The starting design is a nanobody directed at a bacterial protein containing a pyridoxamine 5'-phosphate oxidase N-terminal domain.

Target sequence: MAQLTPGDVELLTGPHYATVVTLNPDGTPHATVTWIDAEDGHVLVNTAEGRRKARNLRRDPRAAVLVQADPYRWISITGTAVAAETGPVAEAHIDALSRRYDGRPWTPVDGQVRVRFRIRPDRIVRYG

Starting nanobody: QVQLVETGGGLVQPGGSLRLSCAASGFTFSDNLMGWARQVPGKGLEWVSYILTSGYARYQDSVKGRFTISRDNAKSTVYLQMNSLKPEDTAVYYCATFGVRLITGRVEISWGQGTQVTVSS

Residues are numbered sequentially along each chain, not by an antibody scheme. Every structure here is computed, and every verdict on binding rests on those models rather than on measurement.

The nanobody sits mainly on the target helix running through P88 to R99. Binder L33, W47, Y50, F98, V100 and V107 pack along it, while target E91 takes a hydrogen bond from binder Y50 and a salt bridge from R58. At one edge, binder L52 and Y56 meet target P108. At the other, binder R106 pairs with target D40.

## Positions 56 and 107

What happens with Y56→T/V107→L? The modelled interface improves. In CDR2, T56 only grazes target P108 and gives up the tyrosine's contact and hydrogen bond with target D110. In CDR3, L107 covers target A92 and H93 as valine did. Elsewhere, binder D31 gains a salt bridge to target R99 and L33 reaches target P88, though a few other contacts lapse. Leucine's longer reach may suit the helix, but neither mutation can be credited alone. Both are carried forward.

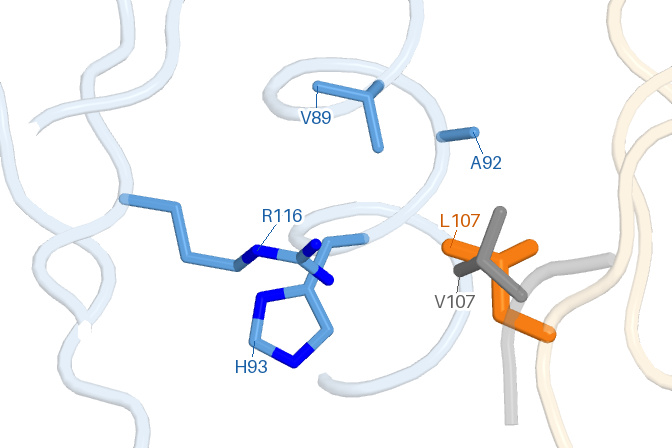
V107→L beside target V89, A92, H93 and R116, with the old side chain gray, the new one orange and the target blue. The close-ups each come from a single predicted structure, whose polar contacts are dashed; the description keeps to bonds found in a majority of the models.

## Serine at 107

How does L107→S compare with the best design so far? It comes out far behind in the prediction. Serine forms hydrogen bonds to target E39 and R116, but leucine's packing on target A92 and H93 is gone, and binder F98 loses A92 too. The new polar bonds apparently cannot repay the loss of nonpolar cover on the helix.

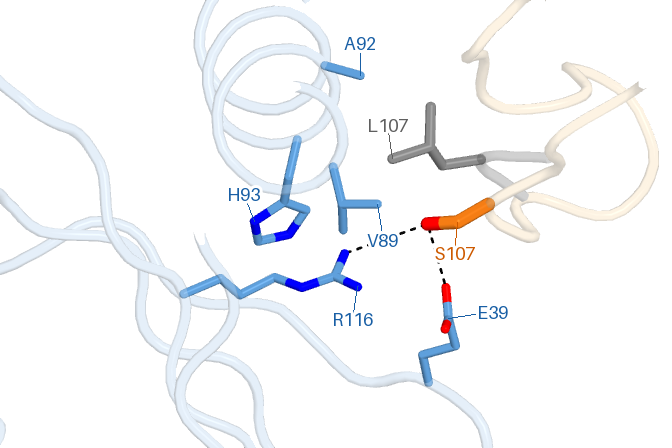
L107→S with target E39, V89, A92, H93 and R116.

## Positions 50 and 106

What does Y50→D/R106→Y do? The pair is strongly disfavored by the calculation, which finds no reliable binding arrangement. Y50 in CDR2 lay against target G87, P88 and E91, and R106 in CDR3 paired with target D40. Aspartate would remove a ring and put negative charge near E91, while tyrosine cannot form a salt bridge. Either could contribute.

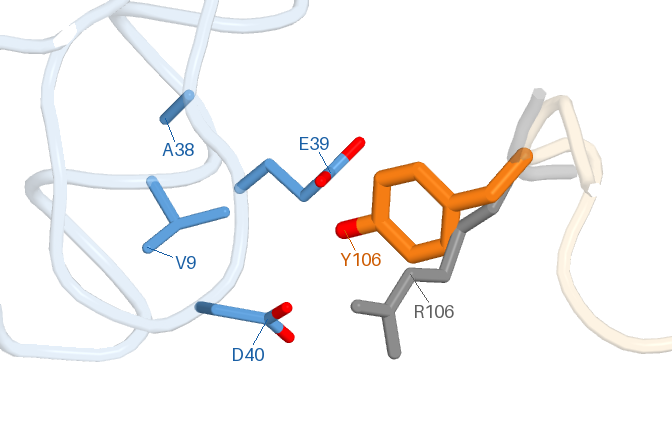
R106→Y laid onto the earlier design's pose, near target V9, A38, E39 and D40.

## Lysine at 98

Where does F98→K leave the design? It is expected to be a much weaker binder, and the model cannot place it with confidence. The CDR3 phenylalanine rested on target P88, V89 and A92. These nonpolar residues offer nothing to offset a charge, which probably makes lysine costly here.

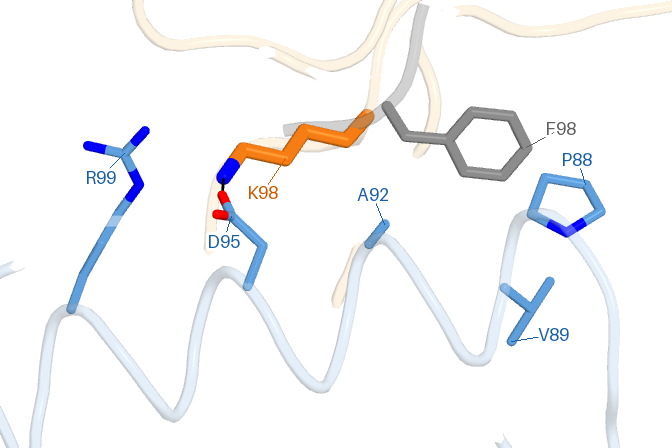
F98→K with target P88, V89, A92, D95 and R99.

## Tyrosine at 98

What about F98→Y? This mutation is predicted to boost binding. The ring stays on target P88 and A92 but leaves V89. Binder W47 now reaches target G87 and V100 regains target A96, while the salt bridge from R106 to target D40 disappears. The hydroxyl has no evident partner on the target, so the gain may come from a slightly different seating along the helix. Y98 joins T56 and L107 in the best design so far.

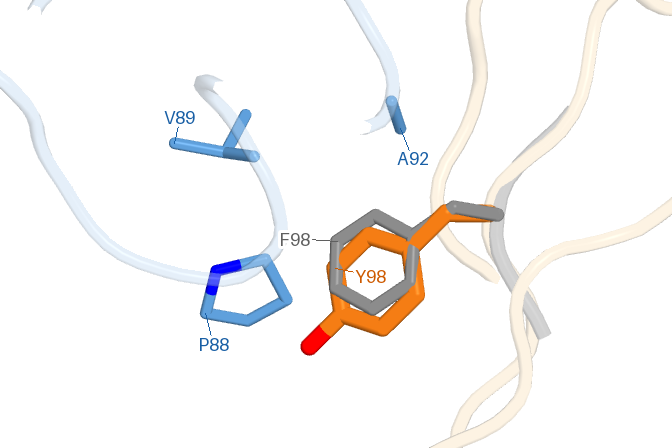
F98→Y with target P88, V89 and A92.

## Positions 98 and 99

How does Y98→V/G99→H fare? The modelled interface deteriorates. Valine still meets target P88 and A92, and binder position 99 has no consistent target contact as either glycine or histidine. Binder L33 loses target E91 and A92, and W47 loses G87, although R106 recovers its salt bridge and I109 reaches target V89. The smaller side chain or the loss of a flexible glycine could be unsettling the loop's neighbors.

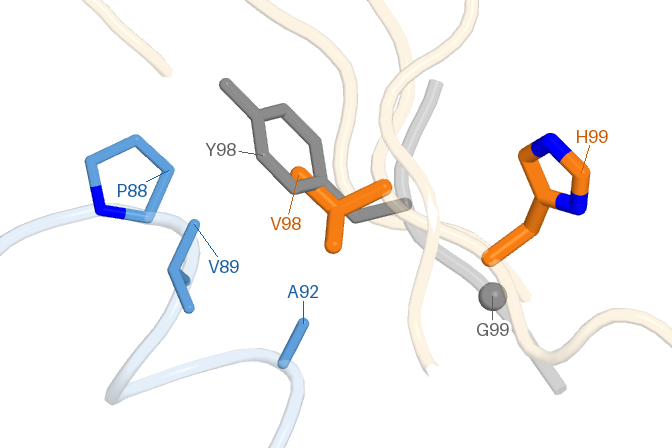
Y98→V/G99→H with target P88, V89 and A92.

## Positions 52 and 106

What follows from L52→N/R106→W? The design falls far behind in the prediction. L52 in CDR2 packed against target E91 and P108, which the polar asparagine merely brushes. R106 lay loosely beside target A38, E39 and D40, whereas tryptophan settles on target T13. Lost packing at 52 is a plausible cause, but so is removing a positive charge beside acidic residues.

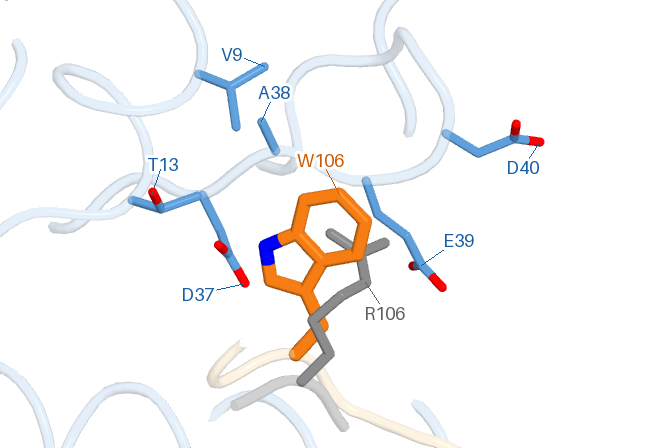
R106→W with target V9, T13, D37, A38, E39 and D40.

## Isoleucine at 107

Does L107→I change the outlook? It is predicted to diminish binding. Isoleucine still packs on target A92 and H93, but binder Y98 loses A92. T56 gains contact with target P108 and R106 pairs with target D40, without making up the difference. The two side chains are isomers, so shape seems to matter, and branching next to the backbone may fit less well.

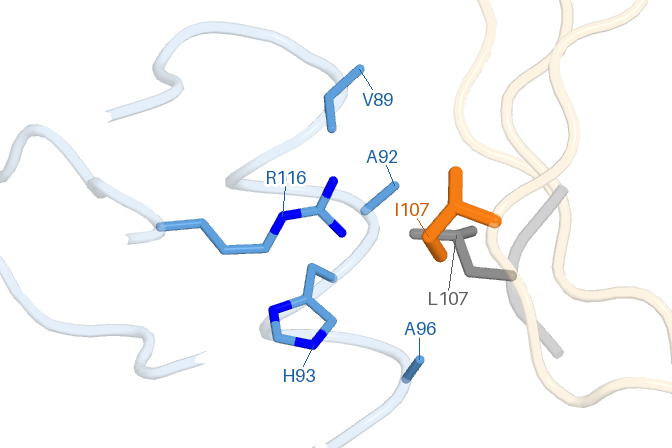
L107→I with target V89, A92, H93, A96 and R116.

## Positions 98 and 104

What is the effect of Y98→V/T104→S? The prediction is about level with the best design so far, which is kept. V98 holds target A92 but not P88, and position 104 in CDR3 stays without a lasting contact. Binder L33, W47 and V100 lose some packing, while I109 meets target V89 and R106 pairs with D40. Valine can thus be tolerated at 98, which suggests that G99→H contributed to the earlier decline.

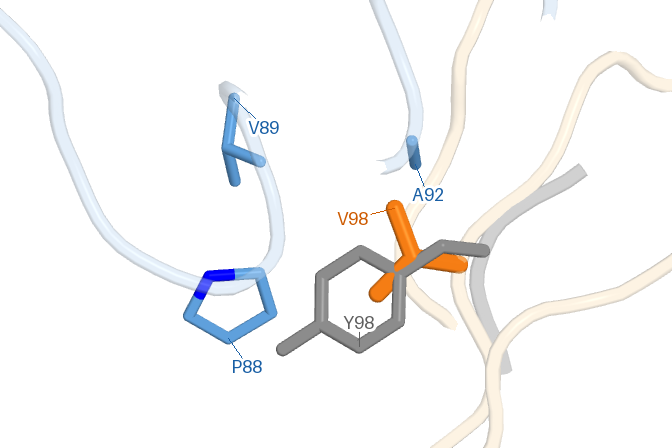
Y98→V with target P88, V89 and A92.

## Lysine at 50

What does the calculation make of Y50→K? It strongly disfavors the mutation and yields no trustworthy pose. Lysine might pair with target E91, but tyrosine both hydrogen-bonded to that residue and laid a flat ring over target G87 and P88. A flexible charged chain probably cannot replace that surface.

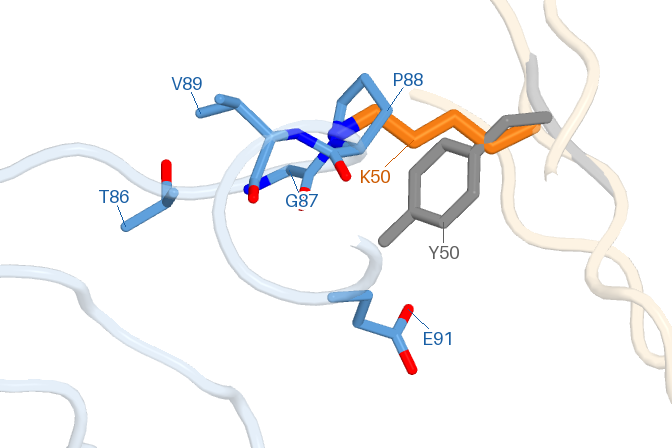
Y50→K laid onto the earlier design's pose, near target T86, G87, P88, V89 and E91.

## Positions 100 and 107

How does V100→M/L107→A turn out? A much weaker binder is expected. Methionine keeps valine's contact with target A96 and extends to R99. Alanine, however, leaves target A92 and H93 and only skims E39, and binder Y98 loses A92. The resemblance to L107→S points to the shortened side chain at 107, though methionine's own effect is unresolved.

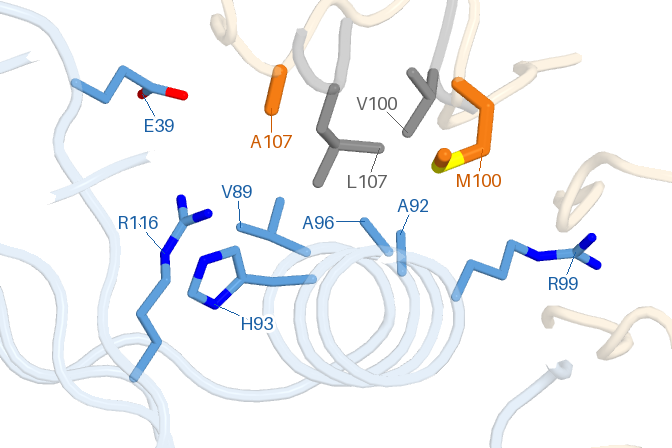
V100→M/L107→A with target E39, V89, A92, H93, A96, R99 and R116.

## Positions 33 and 58

What comes of L33→A/R58→F? Predicted binding drops sharply, and no dependable pose emerges. L33 in CDR1 spanned target P88, E91 and A92, and R58 in CDR2 formed the salt bridge with E91. The pair removes both nonpolar bulk and a charge partner from the middle of the site, and their shares of the loss cannot be separated.

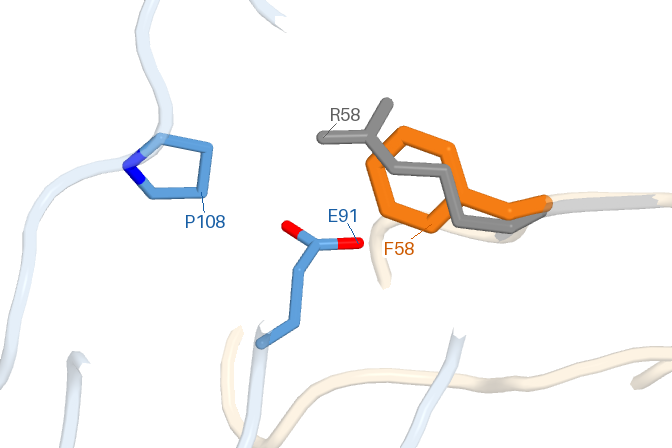
R58→F laid onto the earlier design's pose, near target E91 and P108.

## Lysine at 109

How does I109→K compare? It comes out behind in the prediction. The CDR3 isoleucine lightly touched target V89, lysine makes no stable contact, and binder W47 loses target G87. These small changes do not fully explain the result. Isoleucine may also help support the loop itself.

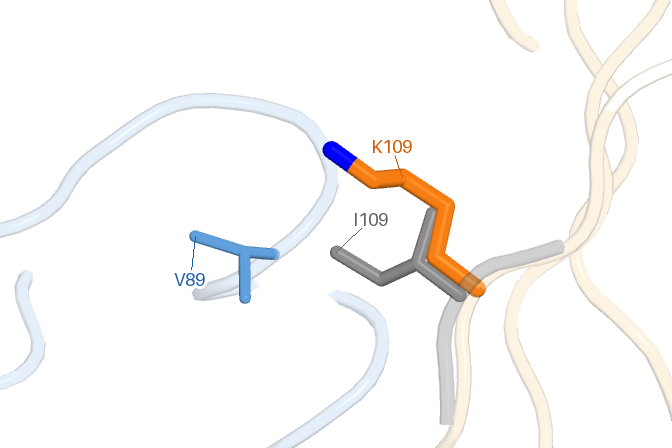
I109→K with target V89.

## Positions 50 and 54

What happens with Y50→W/S54→N? The modelled interface is essentially as good as before, and the best design so far stays. Tryptophan covers target G87 and P88 and still hydrogen-bonds to E91, though it no longer packs on that residue. N54 in CDR2 sits more closely on target P108, while binder W47 loses G87. Position 50 appears to accept another aromatic hydrogen-bond donor, at least alongside N54.

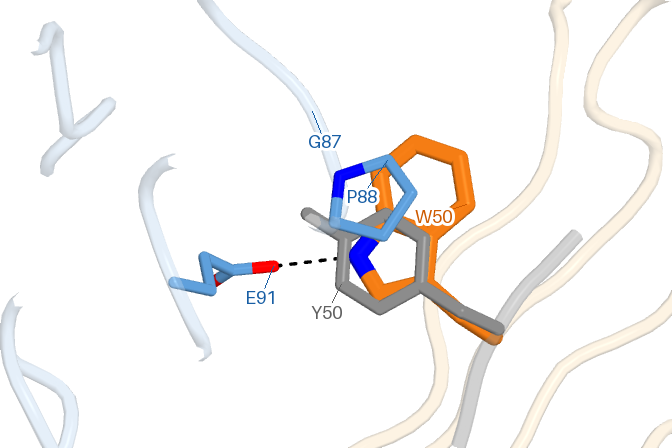
Y50→W with target G87, P88 and E91.

## Positions 98 and 107

What does Y98→A/L107→S bring? It is heavily disfavored by the calculation. A98 loses target P88 and scarcely reaches A92, while S107 again trades the helix for hydrogen bonds to target E39 and R116. The nanobody shifts position, and W47 leaves target G87. L107→S was very costly by itself, so alanine's share is uncertain.

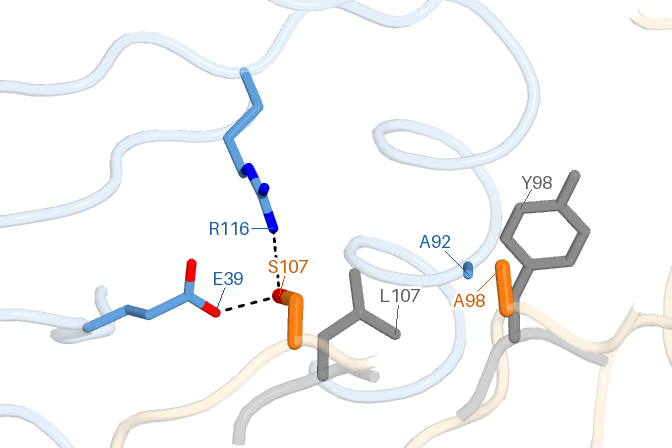
Y98→A/L107→S near target E39, A92 and R116, with the old binder laid onto the new pose.

## Positions 58 and 106

Where does R58→L/R106→N land? It trails far behind in the prediction, with no convincing placement on the target. Both arginines faced acidic residues: R58 paired with target E91, and R106 hovered near E39 and D40. Losing the firmer R58 contact is a likely cause, but neither arginine is ever replaced alone.

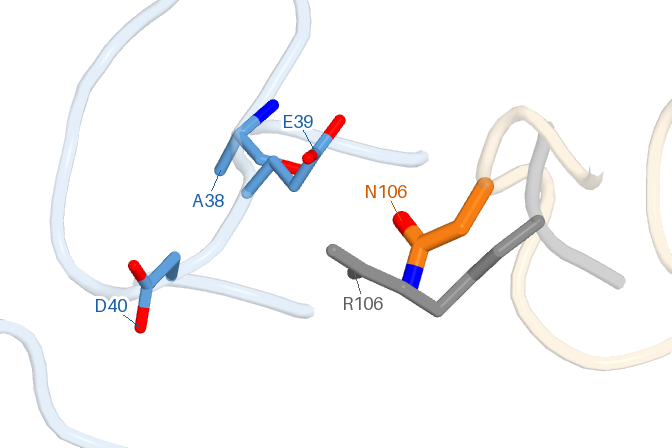
R106→N with target A38, E39 and D40.

## What the target wants

The best design overall carries Y56→T/F98→Y/V107→L. It is expected to be a much stronger binder than the start, and its interface is modelled with confidence.

Final nanobody: QVQLVETGGGLVQPGGSLRLSCAASGFTFSDNLMGWARQVPGKGLEWVSYILTSGTARYQDSVKGRFTISRDNAKSTVYLQMNSLKPEDTAVYYCATYGVRLITGRLEISWGQGTQVTVSS

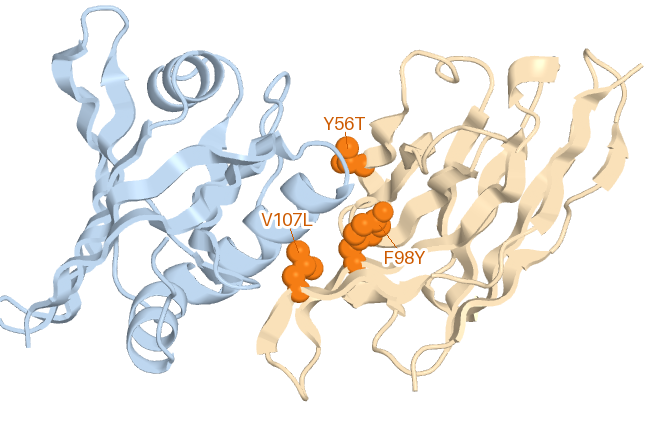
The final complex, with the target pale blue, the binder pale orange and side chains that differ from the start as orange spheres.

The predictions favor nonpolar cover along the target helix from P88 to A96. Binder position 107 does best with leucine on target A92 and H93. Position 98 prefers tyrosine to phenylalanine on target P88 and A92, and can tolerate valine. Position 50 suits an aromatic side chain that covers target G87 and P88 and donates a hydrogen bond to E91. Binder L33, W47, L52 and V100 complete the packing, and R58 supplies a positive partner for target E91, although none of these is tested alone.

The predictions argue against lysine at binder positions 50, 98 and 109, and against small side chains at 107, even when they add hydrogen bonds. Every design replacing R58 or R106 fares much worse, always alongside another mutation, so keeping both is the cautious choice. The salt bridge from R106 to target D40, however, is absent from the best design. Close packing on the helix appears to count for more than extra polar contacts at the rim.